# Reading a minibinder's interface with GemA, edit by edit

Let's begin on the surface our binder covers: a patch of the regulatory protein GemA made of helices and a short loop, where aromatic and aliphatic side chains lie among several basic ones. Facing it is a 70-residue minibinder that approaches mainly with its first two helices. Every structure and binding outcome here is computed, not measured.

Our target sequence: MKRCGFKVRSKKGARGQADDEQSKMIRGLWLELADRGVVQNRSEEALGAFVKRMTHVDALEWLSSAQASRVIEHLKKWRDRTTEAV

Our starting binder: SNPAYAGYSEEAIVILIIARMLYDQFGGSAPPEALRRAIESLRRPLERLLARRPDRTVRRSLRQLDRLLQ

A model of the two together, with the target as the first chain:
Amino acid sequence: MKRCGFKVRSKKGARGQADDEQSKMIRGLWLELADRGVVQNRSEEALGAFVKRMTHVDALEWLSSAQASRVIEHLKKWRDRTTEAV
Amino acid sequence: SNPAYAGYSEEAIVILIIARMLYDQFGGSAPPEALRRAIESLRRPLERLLARRPDRTVRRSLRQLDRLLQ
């Protein structure tokens, strides 16, 4: 019936990616900031550069769960600043 | 945590990164008016940091924001 097996849980062997849910949330917040005009460059490269400058980790998928959670919190705070300004 | 930013709160680190990103995006043109207030809001936290001690990184970020708001 439905979509089964899409995105199998092979996260453990996929280059040490952090939690898939956290990664999706980071990407979603990035795109939301782009929709609001905060970020013009919505590409994965720009997101990776932002994360690297913030955490000193070379790629989003290498973040620890704690690092990803803090990135999420800070992106939410920045989104809130722009929501108030609009 | 990022050792290059020792001595800054996480909020300050994010503000420094966002200020640089905005400057890189808009350095040659004015930012949208809708963002102007949000960009201006970055100044006070950075000014408070600079008031604590001389800081080349913070001073650079403030100069970059001033150029955007010009």

Each variant makes one edit to the template, meaning the best design so far, and is judged against it.

## 1. S1Q

With S1Q, the variant is expected to be a weaker binder. Serine, at the tip of the binder's opening loop, has no lasting hold on the target. With glutamine the binder cannot be placed reliably, so contacts offer no explanation.

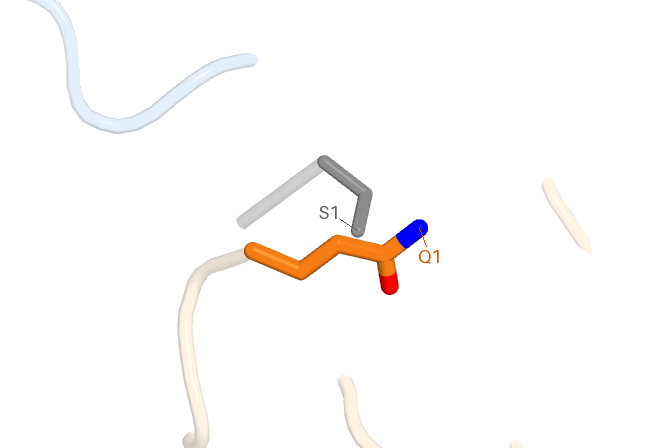
S1Q laid onto the template's pose, old side chain gray and new orange; target residues, blue in close-ups, are too distant to draw here. The close-ups each come from a single predicted structure, whose polar contacts are dashed; only those that persist from model to model count as bonds in the text.

## 2. P45E

The modelled interface deteriorates with P45E. This helix 2 proline only grazes the target's R81. Glutamate could in principle pair with arginine, but this variant's placement is too uncertain to tell us what it does. We keep the starting template.

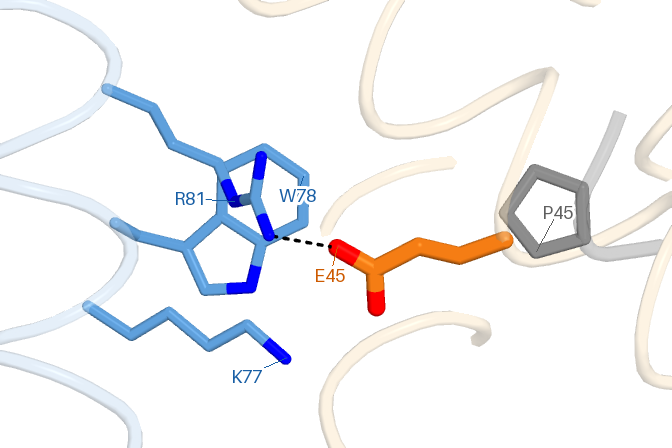
P45E with target residues K77, W78 and R81.

## 3. R20N

R20N leaves the modelled interface about where it was. The helix 1 arginine sits near the target's R53, positive beside positive, while asparagine finds no regular partner. Removing that apparent repulsion brings no clear benefit, so R20 stays.

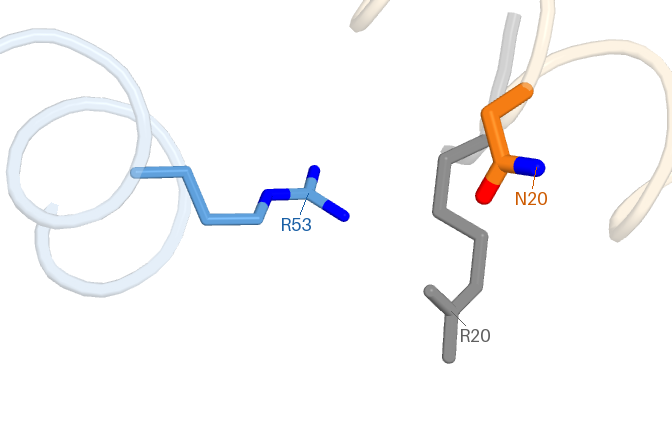
R20N with target residue R53.

## 4. S41W

We expect a weaker binder from S41W. In helix 2, serine hydrogen-bonds to the target's R81; with tryptophan, no dependable binding arrangement emerges. Perhaps the large ring cannot fit where a small hydroxyl does.

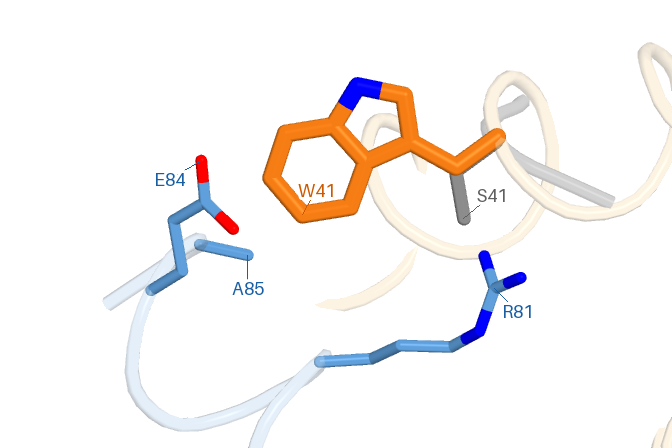
S41W laid onto the template's pose, with target residues R81, E84 and A85.

## 5. L35A

With L35A, the modelled interface improves. Leucine in helix 2 rests against G37 and V38 in the target's loop, which alanine only brushes.

Notice how much changes elsewhere. The binder's E11 gains a salt bridge to target K77, its I18 meets target F50, and its M21 shifts from target V39 to W78. Meanwhile, binder N2 loses its hydrogen bond to the backbone of target R53, and binder E10 no longer lies snugly against target R70. A smaller side chain may let the whole binder settle differently. This variant becomes the template.

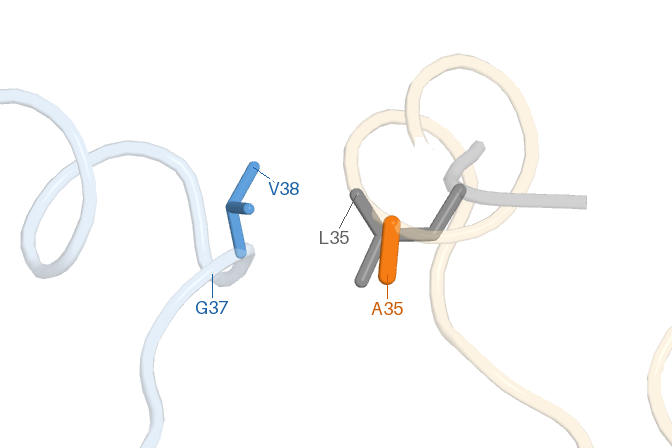
L35A with target residues G37 and V38.

## 6. A34L

A34L is expected to give a much weaker binder. This helix 2 alanine lightly touches the target's R36, V38 and T82. Leucine leaves the binder's position unresolved, possibly because there is little room for a larger side chain.

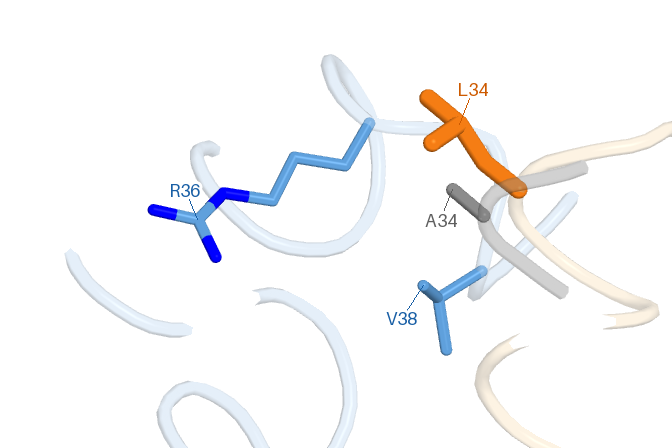
A34L with target residues R36 and V38.

## 7. E11Q

The modelled interface deteriorates sharply with E11Q. From helix 1, glutamate forms salt bridges to the target's K77 and R81. Glutamine has nearly the same shape but no charge, and the variant finds no convincing fit, which suggests that the charge matters.

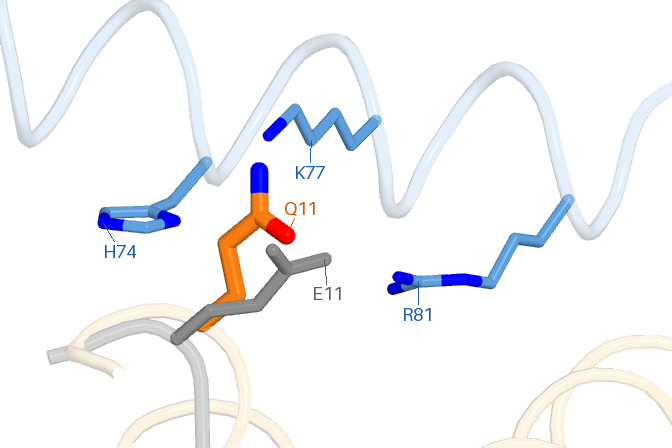
E11Q laid onto the template's pose, with target residues H74, K77 and R81.

## 8. E40R

With E40R, the variant is expected to be a much stronger binder. Neither side chain at this helix 2 position consistently reaches the target, so contacts don't explain the gain. Reversing the charge might act indirectly, through the binder's own conformation. The template now carries L35A and E40R.

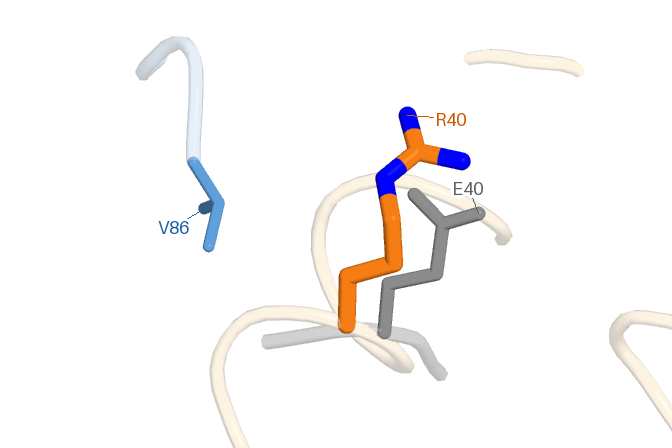
E40R with target residue V86.

## 9. A38Y

A38Y makes the modelled interface deteriorate badly. Alanine in helix 2 nestles against the target's R81, and their backbones share a hydrogen bond. Tyrosine touches target V38, W78, R81 and T82 and hydrogen-bonds to W78, but the backbone bond is gone.

The binder's V14, R37 and S41 also lose their packing against target M54, T82 and R81, respectively. The ring seems to win its own contacts by wedging the surfaces apart.

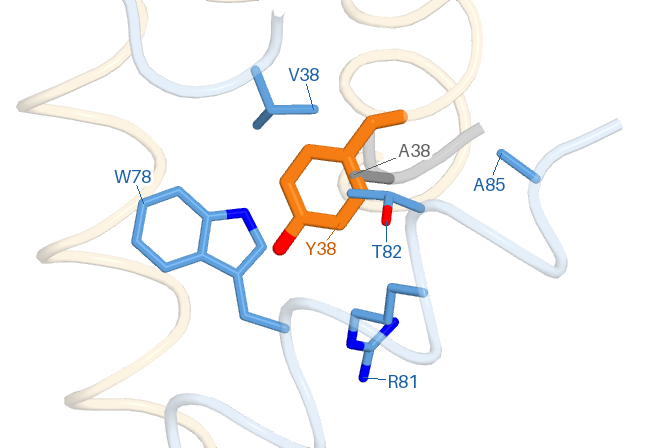
A38Y with target residues V38, W78, R81, T82 and A85.

## 10. N2P

From N2P we expect a far weaker binder. Asparagine in the opening loop lies against the target's H56 and hydrogen-bonds to it; proline, lacking the side-chain amide, does neither. Farther away, the binder's A38 loses both its backbone bond and its packing with target R81, so the disturbance appears to spread.

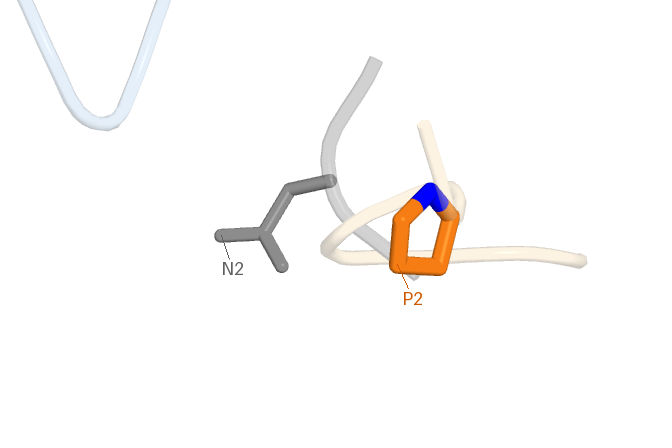
N2P, with the template laid onto the variant's pose and no target residue near enough to draw.

## 11. I18T

With I18T, the modelled interface deteriorates greatly. Isoleucine in helix 1 leans on the target's aromatic F50 and W78. Threonine keeps only W78, and the binder's A38 and L42 both let go of target R81. A smaller, more polar side chain probably fills this hydrophobic spot poorly.

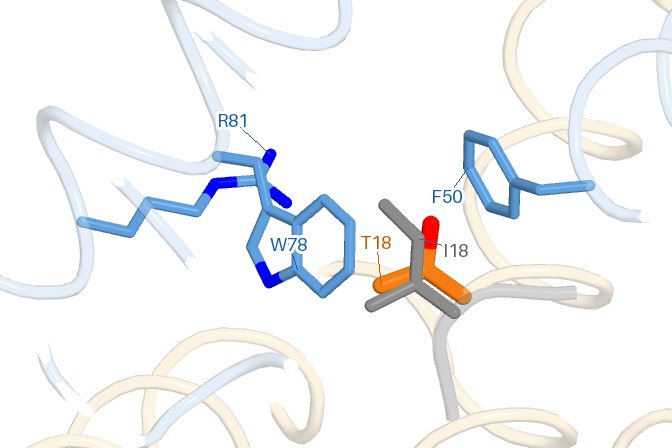
I18T with target residues F50, W78 and R81.

## 12. R37Q

The R37Q variant is expected to be a much weaker binder. Arginine in helix 2 lies along the target's T82, whereas glutamine meets E84 instead. Binder A38 again loses its bond and packing with target R81. The long arginine may help keep this stretch aligned.

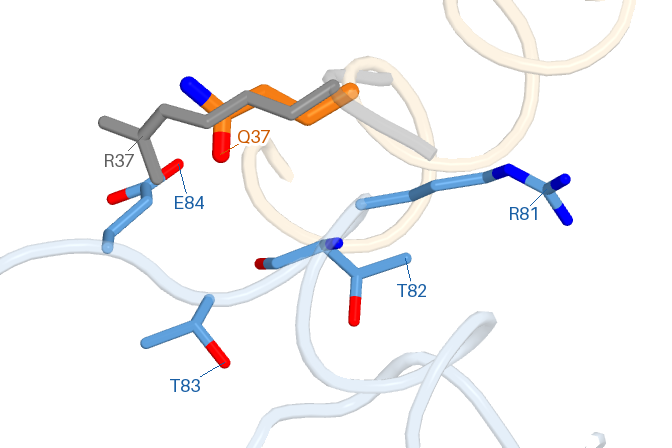
R37Q with target residues R81, T82, T83 and E84.

## 13. A34R

For A34R, the modelled interface deteriorates severely. Like alanine in this template, arginine rests on the target's R36, and it adds a hydrogen bond to the backbone of target D35. But binder P32 leaves target G37, and binder A38 trades its hold on target R81 for contact with V38. Taken with A34L, this suggests that position 34 needs to stay small.

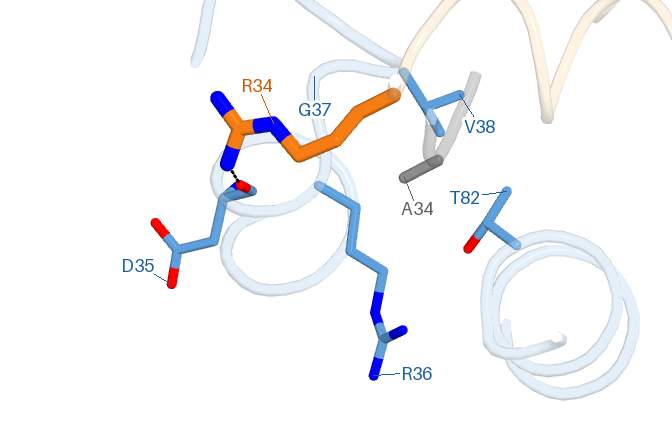
A34R with target residues D35, R36, G37, V38 and T82.

## 14. I18Q

I18Q is expected to make a far weaker binder. Glutamine keeps isoleucine's contact with the target's W78 and hydrogen-bonds to R81, but gives up F50. Binder A38 also disengages from target R81. The new polar bond apparently cannot replace the hydrophobic fit.

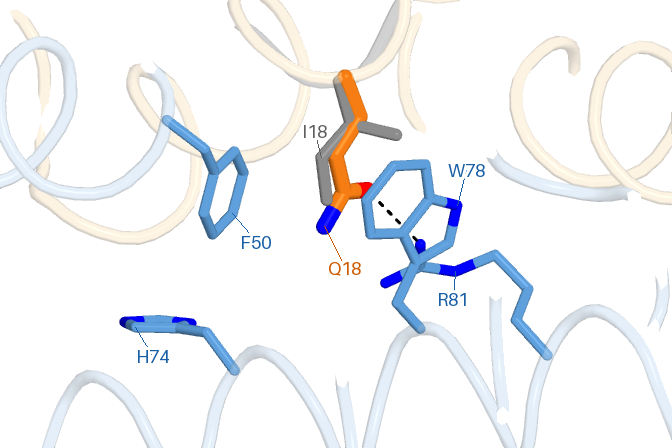
I18Q with target residues F50, H74, W78 and R81.

## 15. I18L

The modelled interface deteriorates steeply with I18L. Leucine touches the target's F50 and W78, just as isoleucine does, so the differences lie elsewhere. Binder P3 gains target H56, binder P32 loses target G37, and binder A38 slips from target R81 to V38, breaking the backbone bond.

Hydrophobicity alone, then, seems insufficient. Threonine, glutamine and leucine together suggest that this site favors both isoleucine's nonpolar bulk and its particular branching.

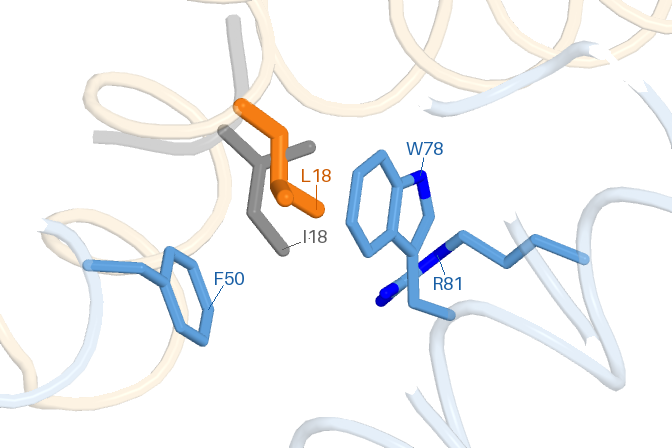
I18L with target residues F50, W78 and R81.

## 16. E10D

With E10D, we expect a much weaker binder. Glutamate in helix 1 forms a salt bridge to the target's R70. Aspartate keeps the charge but is one carbon shorter, and the variant has no trustworthy placement. Reach is the likely issue.

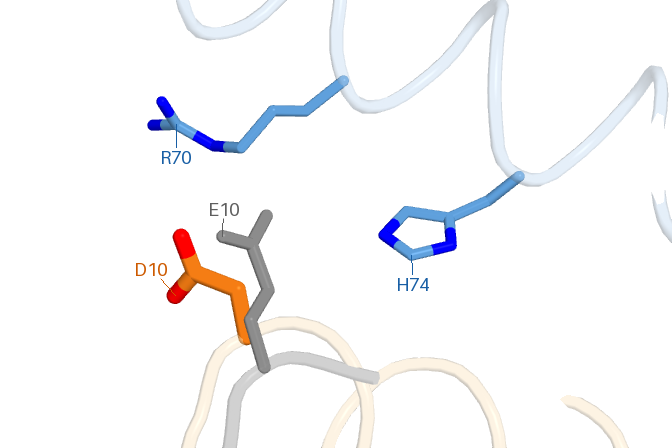
E10D with target residues R70 and H74.

## 17. P45E

With P45E on the current template, the modelled interface improves. Proline here has no persistent target partner, while glutamate forms a salt bridge to the target's R81. Along helix 2, binder A38 gains contact with target T82, and binder S41 gains hydrogen bonds to target R81 and E84.

Recall that this same edit sets back the starting design. L35A, E40R or both may position the helix so that glutamate can be useful, though we cannot separate their roles. P45E joins the template.

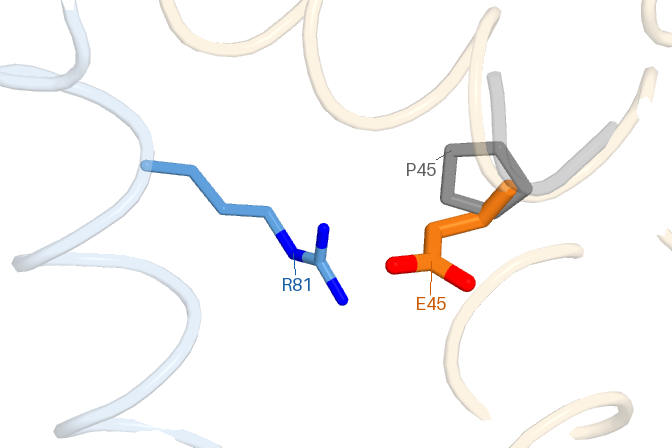
P45E with target residue R81.

## What this target asks of a binder

Our best design combines L35A, E40R and P45E. Its interface is confidently modelled, and it is expected to be a much stronger binder than the start.

Its sequence: SNPAYAGYSEEAIVILIIARMLYDQFGGSAPPEAARRAIRSLRRELERLLARRPDRTVRRSLRQLDRLLQ

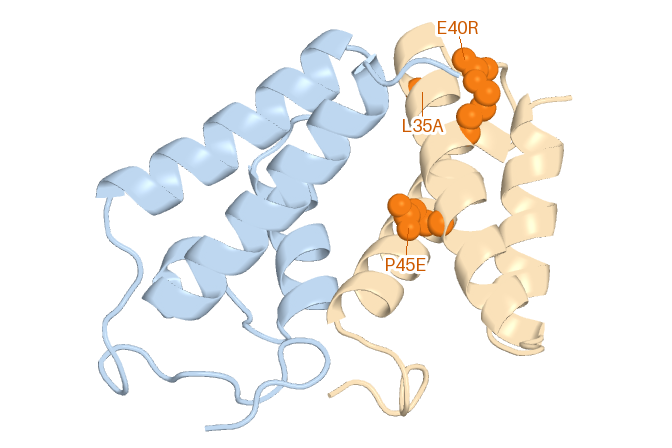
The whole final complex, with GemA pale blue, the binder pale orange and side chains that differ from the start as orange spheres.

On binder helix 1, the predictions favor a hydrophobic face of V14, I17, I18 and M21 over the target's patch around F50, M54 and W78, with isoleucine preferred at 18. Beside it, they favor glutamates at 10 and 11, reaching target R70 and K77. Binder Q25, never varied here, hydrogen-bonds to the backbone of the target's loop.

On helix 2, they favor alanines at 34, 35 and 38, which probably allow the close approach behind the backbone bond from binder A38 to target R81. The binder's polar R37, S41, R44 and E45 engage the target from R81 to E84, and arginine is preferred to glutamate at 40 without any evident contact.

Finally, the predictions argue against bulk at binder positions 34, 35, 38 and 41, proline at 2, glutamine at 37, a shorter acid at 10 and loss of charge at 11. They favor keeping the whole interface seated over adding a local contact that displaces the rest.